A binder for this site on a histidine phosphatase family protein from Alphaproteobacteria faces mixed chemistry: aromatic and aliphatic side chains lie beside charged residues and exposed backbone. Covering the nonpolar groups is generally favorable, but polar groups buried along with them need partners to replace water. The structures here are computed rather than measured, as is every verdict on whether a mutation strengthens binding, weakens it or leaves it alone.

The target sequence is: MALTLLRHTTPDVAPGICYGRTDLDVVDTFAEEAARVVVSLPRIDRIFSSPLMRCASLADFVGEQTGLSPIRDDRLIEMDFGRWEMQAWGDLPRHELDAWANDFLDARPHGGESVAELTARTRAAIS

The starting binder is a nanobody: QVQLQESGGGLVQAGGSLRLSCTASGRGQGLPGMGWFRQAPGKDREFVAAISWSDGSTDNAGSVKGRFTISRDNAKNTVYLQMNSLKPEDTAVYYCAAAFSIEGYSENGYAYWGQGTQVTVSS

Computed backbone of the complex, before any changes:
Amino acid sequence: MALTLLRHTTPDVAPGICYGRTDLDVVDTFAEEAARVVVSLPRIDRIFSSPLMRCASLADFVGEQTGLSPIRDDRLIEMDFGRWEMQAWGDLPRHELDAWANDFLDARPHGGESVAELTARTRAAIS
Amino acid sequence: QVQLQESGGGLVQAGGSLRLSCTASGRGQGLPGMGWFRQAPGKDREFVAAISWSDGSTDNAGSVKGRFTISRDNAKNTVYLQMNSLKPEDTAVYYCAAAFSIEGYSENGYAYWGQGTQVTVSS
């Protein structure tokens, strides 16, 4: 049994913007990007996906090409970055960034999810 | 607090080489990505090269492809920019930057910046 992890294609947001839980759509080049992903994909039997549009769109594309029906799982949603969402990483408050860097696993200066919380729900989804 | 310090800039003749260094200090863990940007007088800051600490993958701006190489030494928390076949157009202040995001070609994605080091390429 093997696990293949895929990152979503380009989201419709300016470069350098922090996002996680925000439900962003994909850009006009989605079909080209998704086709390149499928070409490199090993043989698969099942597809699981975050329900966010950028992830679900890729999963649905792969499902059409492989004859598989993707299963949505909320535990695969990207990290909730709270107040940081939709701001440039370079514009975030310095003291909050430093707090996060000093305690990567447990800190939540943005008010969203810690890395520990994300890890726990993702691990549960994979097992 | 993460702090970045560049070194290695200077004056060099066209066709020459320089190696820039950027040492990160503060919290012991490196950030997911490190990159180099440059700003020529009167121009916007532009991306030069980036490297991921996790897998060592690199990306270079088209204007420096084949001439500049980014590399890292994780034990020293240092990234390097080897600049070969330098041209007068490469004259700029070079900035080291650190990112939390692995999508790191945009300056907006970089949270920490060094003070910059001047590179001047004479004809």

Numbering is sequential along each chain, and residues belong to the binder unless assigned to the target.

The first step, with valine in place of Glu103 and leucine in place of both Ser106 and Gly109, ranks far lower than the start. In the original CDR3 loop, Glu103 forms a salt bridge with target Arg7 and a hydrogen bond with target Tyr19, while Ser106 rests against target Pro15. Valine can make neither polar interaction, a possible reason why the variant cannot be reliably placed.

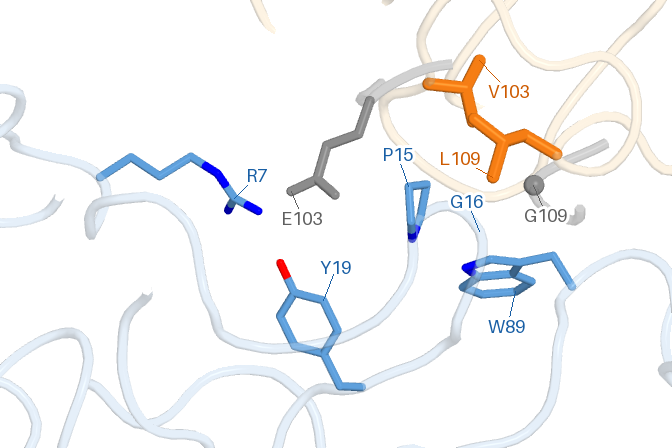
Valine in place of Glu103 and leucine in place of Gly109 are shown near target Arg7, Tyr19 and Trp89, with old side chains gray, new ones orange and target residues blue. In every panel, a dashed line is a polar contact in that particular model; the text follows the consensus of the predictions, so the two can differ.

Tyrosine in place of Phe100, serine in place of Asn108 and asparagine in place of Tyr112 are together expected to hurt greatly. Phe100 lies against target Trp89, Leu97 and Trp100, and Tyr112 meets target Arg94 and Asp98. Burying a hydroxyl at 100 or losing the ring at 112 could be costly, though the new geometry is uncertain.

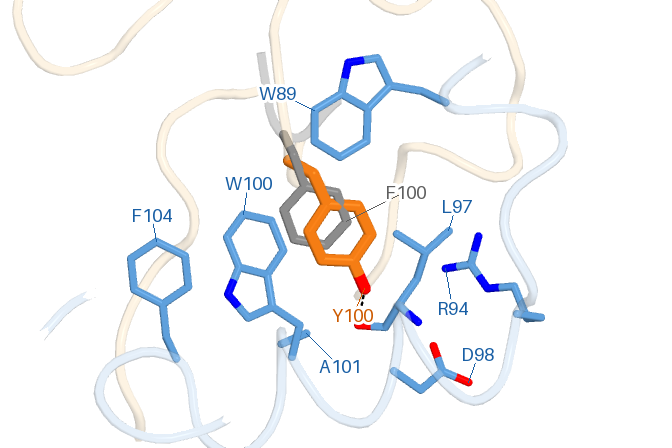
Tyrosine in place of Phe100 is shown among target Trp89, Leu97, Trp100 and Phe104.

With serine in place of both Phe100 and Tyr112, and aspartate in place of Tyr110, the design is predicted to bind much worse. No dependable complex emerges. Tyr110 only grazes target Gly90, so the loss of the other two rings, whose surface serine cannot match, seems the likelier cause.

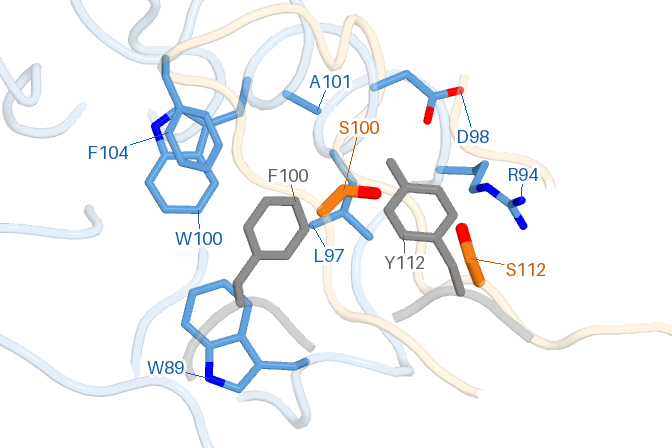
Serine in place of Phe100 and Tyr112 is overlaid on the earlier pose beside target Trp89, Arg94 and Asp98.

Arginine in place of Asn108 with phenylalanine in place of Tyr112 outperforms the start in silico and becomes the running best. Arg108 keeps the contact with target Ala88 and the backbone hydrogen bonds to target Trp89 and Gly90, adding a salt bridge to target Asp91. Phe112 gives up hydrogen bonding to target Asp98 but lies against target Leu97 as well as Arg94. Either mutation may supply the gain, which comes despite Glu103 losing its bonds to target Arg7 and Tyr19.

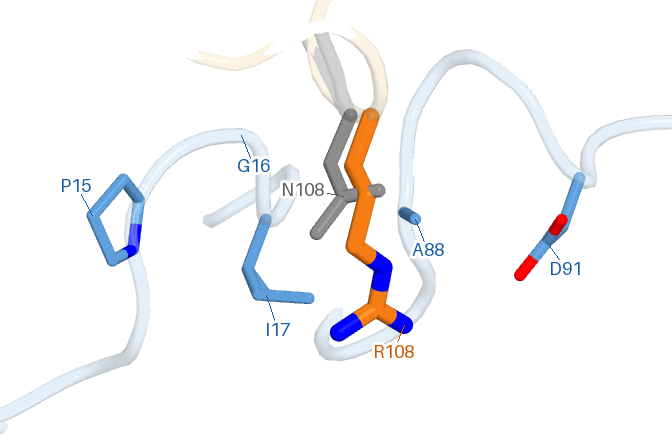
Arginine in place of Asn108 is shown with target Ala88 and Asp91.

Next come isoleucine in place of Phe100, leucine in place of Tyr105 and tyrosine in place of Phe112, and the design ranks far below the running best. Phe100 now also reaches target Phe104, and Tyr105 touches target Pro15. The variant's position is unresolved, but branched aliphatic side chains may substitute poorly for these flat rings.

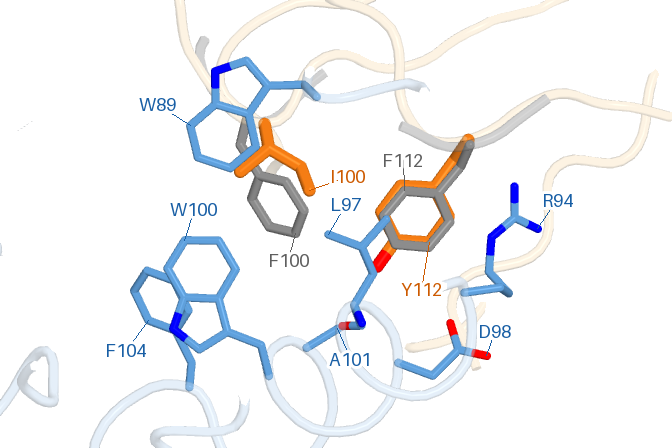
Isoleucine in place of Phe100 and tyrosine in place of Phe112 appear with target Trp89, Leu97 and Phe104.

Isoleucine in place of Pro32, glycine in place of Asp55 and alanine in place of Gly109 are expected to help, and all are carried forward. Positions 32 and 55 make no lasting target contact, and Ala109 brushes target Gly16 and Trp89 as glycine did. Elsewhere, Gln29 gains contact with target Phe104. Removing the proline may let CDR1 settle differently, though the mutated residues' own contacts do not explain the gain.

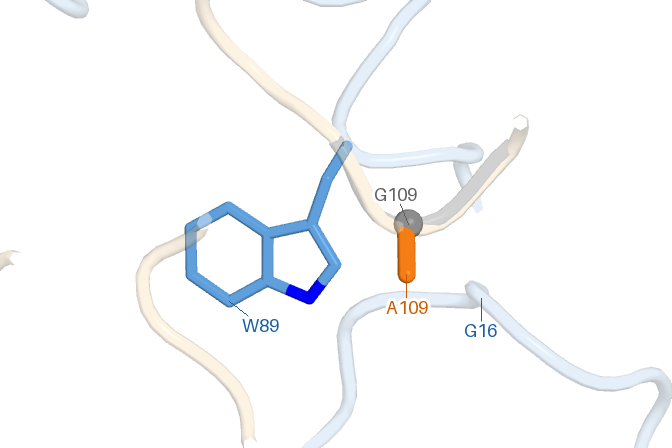
Alanine in place of Gly109 is shown beside target Gly16 and Trp89.

A variant with alanine in place of Arg108, aspartate in place of Tyr110 and asparagine in place of Phe112 is much less likely to bind, by the model. It adopts no convincing orientation. Arg108 had covered target Ala88, and Phe112 target Arg94, Leu97 and Asp98, so the shorter replacements probably surrender packing.

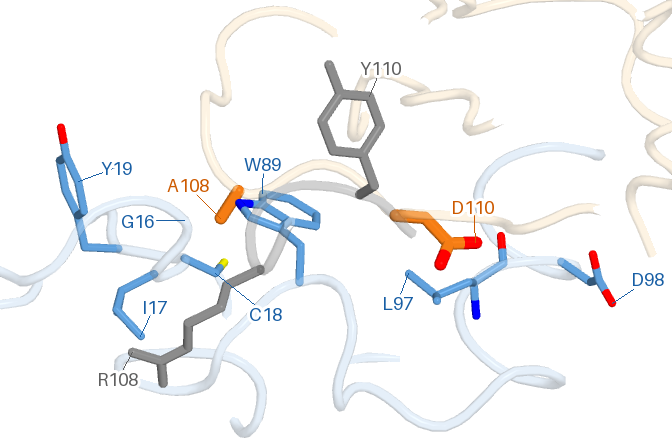
Alanine in place of Arg108 and aspartate in place of Tyr110 are overlaid on the earlier pose with target Gly16, Trp89 and Leu97.

Glutamate in place of Arg27, glycine in place of Gln29 and proline in place of Phe100 underperform severely in silico. In the running best, Arg27 touches target Asn102, while Gln29 pairs backbones with target Ala101 and hydrogen-bonds to the main chain of target Asp103 and Phe104. With no trustworthy structure, a plausible reading is that losing both the glutamine amide and the phenyl ring weakens the hold around target Phe104.

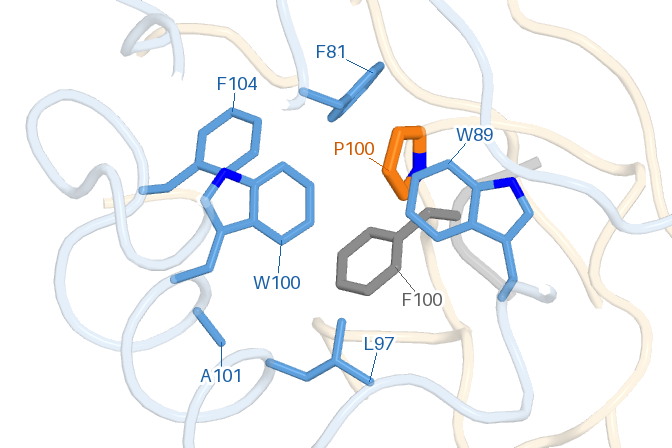
Proline in place of Phe100 is shown among target Trp89, Trp100 and Phe104.

The step with lysine in place of Arg27, asparagine in place of Ala111 and tyrosine in place of Phe112 ranks far lower. Ala111 and Phe112 both sit against target Leu97. Added polarity beside that leucine may be unwelcome, although the variant's contacts cannot be assigned.

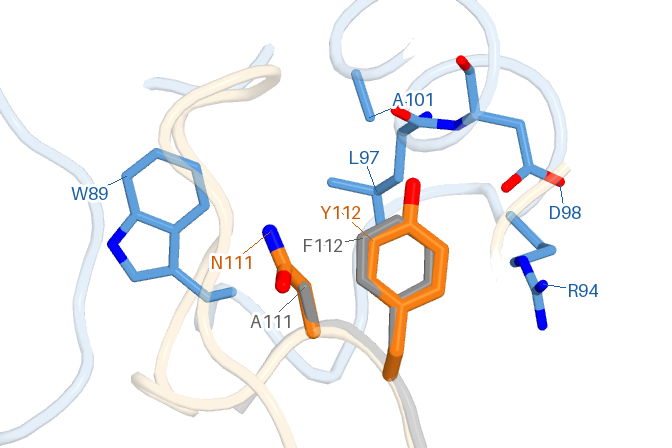
Tyrosine in place of Phe112 and asparagine in place of Ala111 are overlaid on the earlier pose near target Arg94, Leu97 and Asp98.

With phenylalanine in place of Gly30, tyrosine in place of Ser101 and asparagine in place of Ser106, the nanobody is predicted to bind worse. Phe30 presses against target Phe104, but Gln29 loses that contact and its backbone bond to target Ala101. Contacts at 101 and 106 hardly change, suggesting that the new ring displaces a more useful neighbor.

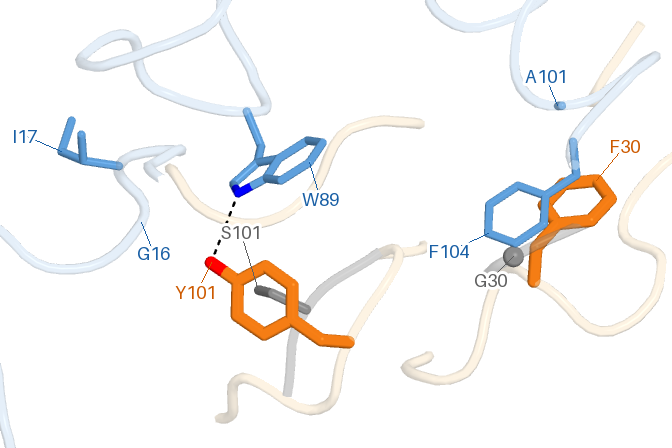
Tyrosine in place of Ser101 and phenylalanine in place of Gly30 appear with target Trp89, Ala101 and Phe104.

Tyrosine in place of Gln29, histidine in place of Ser106 and isoleucine in place of Arg108 are expected to hurt badly. The complex is poorly defined. The rings may fit awkwardly at target Ala101 and Pro15, and the beta-branched isoleucine could disturb backbone pairing with target Trp89 and Gly90.

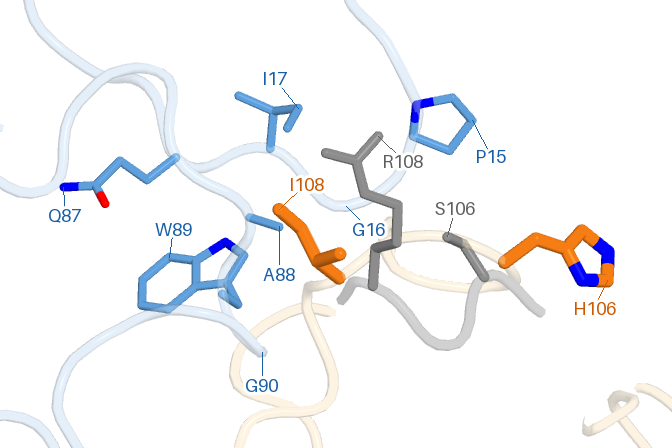
Isoleucine in place of Arg108 and histidine in place of Ser106 are overlaid on the earlier pose with target Pro15, Ala88 and Gly90.

Methionine in place of Arg108 with aspartate in place of Phe112 ranks far lower. No reliable arrangement is found. Methionine retains much of arginine's length, so suspicion falls more on aspartate, which removes a ring from target Leu97 and would bring negative charge near target Asp98.

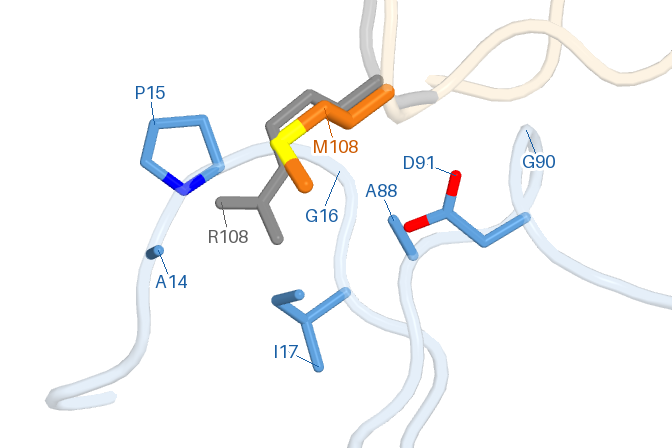
Methionine in place of Arg108 is overlaid on the earlier pose near target Ala88, Gly90 and Asp91.

Methionine in place of Gly28, aspartate in place of Gln29 and phenylalanine in place of Tyr110 make binding much less likely, by the model. Of the original residues, only Gln29 engages the target closely. Aspartate is shorter and lacks an amide donor, so it may fail to bond to the target backbone, though the variant's placement is unclear.

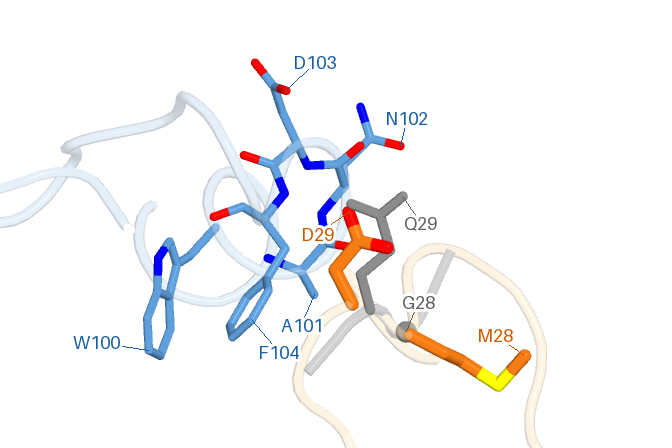
Aspartate in place of Gln29 and methionine in place of Gly28 are overlaid on the earlier pose beside target Ala101, Asp103 and Phe104.

A design with leucine in place of Gly33, aspartate in place of Ile102 and arginine in place of Tyr105 is predicted to bind better and becomes the running best. None of these positions holds a stable target contact immediately before or after the step. The contacts therefore leave the gain unexplained, although an effect on loop shape is possible.

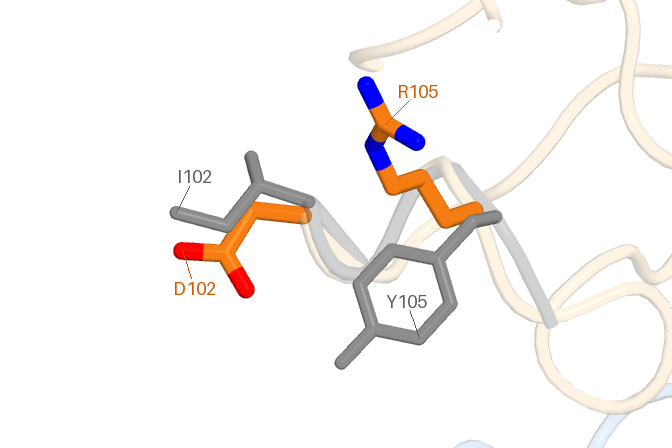
Aspartate in place of Ile102 and arginine in place of Tyr105 are shown, with no target residue near enough to draw.

Serine in place of Gly30, valine in place of Ala109 and alanine in place of Tyr110 underperform by a wide margin in silico. The original residues only skim the target, and the variant has no well-defined fit, so contacts say little. Valine might crowd target Gly16 and Trp89, or Tyr110 might be needed to support CDR3.

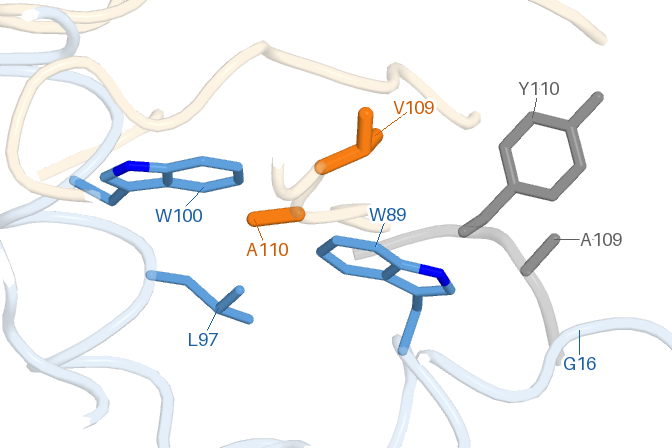
Valine in place of Ala109 and alanine in place of Tyr110 are overlaid on the earlier pose near target Gly16 and Trp89.

Histidine in place of Glu103 with tyrosine in place of Ala109 ranks far lower. Glu103 had rested on target Pro15 and bonded to the backbone of target Gly16, whereas His103 merely grazes target Arg7. Tyr109 now covers target Pro15 and Gly16, while Ser101 and Ser106 lose their packing against target Trp89 and Pro15, respectively. The large ring may push the rest of the loop away.

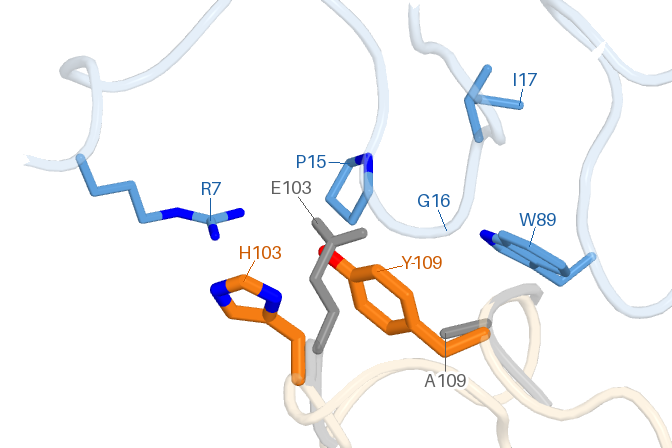
Tyrosine in place of Ala109 and histidine in place of Glu103 appear with target Arg7, Pro15 and Gly16.

Leucine in place of Gln29, alanine in place of Gly104 and tyrosine in place of Phe112 are expected to hurt. Leu29 still touches target Phe104 but makes none of glutamine's hydrogen bonds, and Arg27 leaves target Asn102. Tyr112 keeps its packing and adds hydrogen bonds to target Leu97 and Asp98, while Val2 loses its backbone bond to that aspartate. The new bonds apparently do not repay the losses.

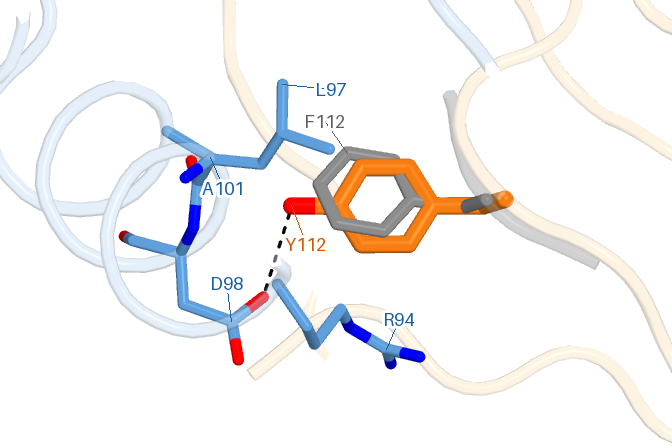
Tyrosine in place of Phe112 is shown with target Arg94, Leu97 and Asp98.

With methionine in place of Phe100 and serine in place of Ala109, the design is predicted to bind worse. Met100 still meets target Trp89, Trp100 and Ala101 but misses target Phe104, while Ser109 makes the same glancing contacts as alanine. Hydrogen bonds from Val2 to target Asp98 and from Glu103 to target Gly16 also disappear. A flexible chain seems to replace the ring only partly.

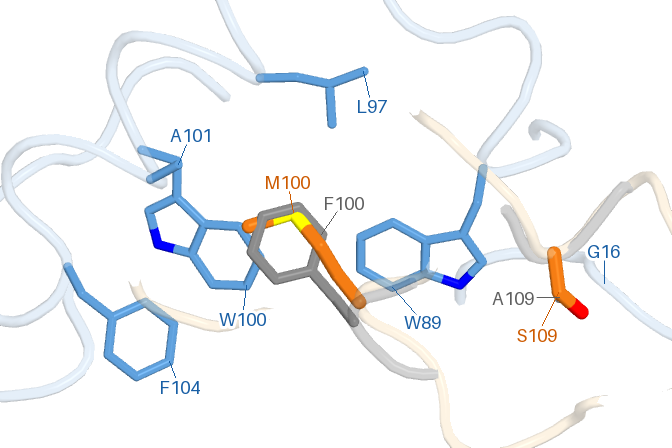
Methionine in place of Phe100 and serine in place of Ala109 appear with target Gly16, Trp89, Trp100 and Phe104.

The overall best design carries Ile32, Leu33, Gly55, Asp102, Arg105, Arg108, Ala109 and Phe112. It ranks far higher than the start, and its interface is confidently predicted.

Its sequence is: QVQLQESGGGLVQAGGSLRLSCTASGRGQGLILMGWFRQAPGKDREFVAAISWSGGSTDNAGSVKGRFTISRDNAKNTVYLQMNSLKPEDTAVYYCAAAFSDEGRSERAYAFWGQGTQVTVSS

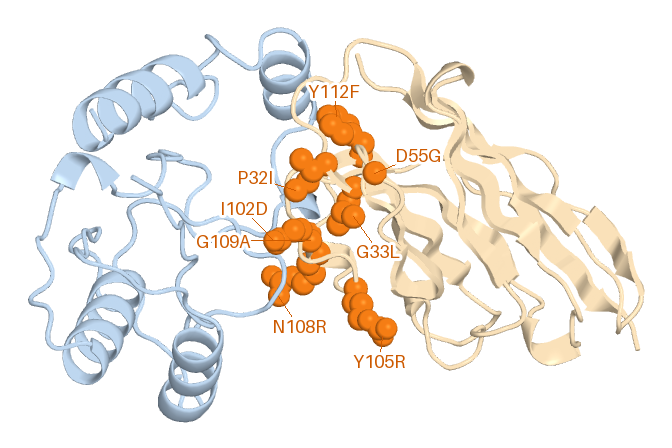
The final complex is shown with the target pale blue, the binder pale orange and side chains that differ from the start as orange spheres.

The predictions favor a binder that covers the target's nonpolar helical surface, with phenylalanine at 100 against target Trp89, Trp100, Ala101 and Phe104, alanine at 111 against target Leu97, and phenylalanine at 112 against target Arg94 and Leu97. Around this core they favor hydrogen bonds to the target's backbone: glutamine at 29 for target Ala101 and Phe104, glutamate at 103 for target Gly16, and the main chain of Arg108 for target Trp89 and Gly90. The salt bridges seen earlier do not persist. Gln1, Val2, Arg27 and the small serines at 101 and 106 complete the rim.

Because mutations always come in groups, each preference remains an inference. The predictions disfavor designs that remove the ring at 100 or 112, add polarity beside target Leu97, replace Gln29, or put bulky side chains at 30 or 109, even where those side chains make new contacts of their own.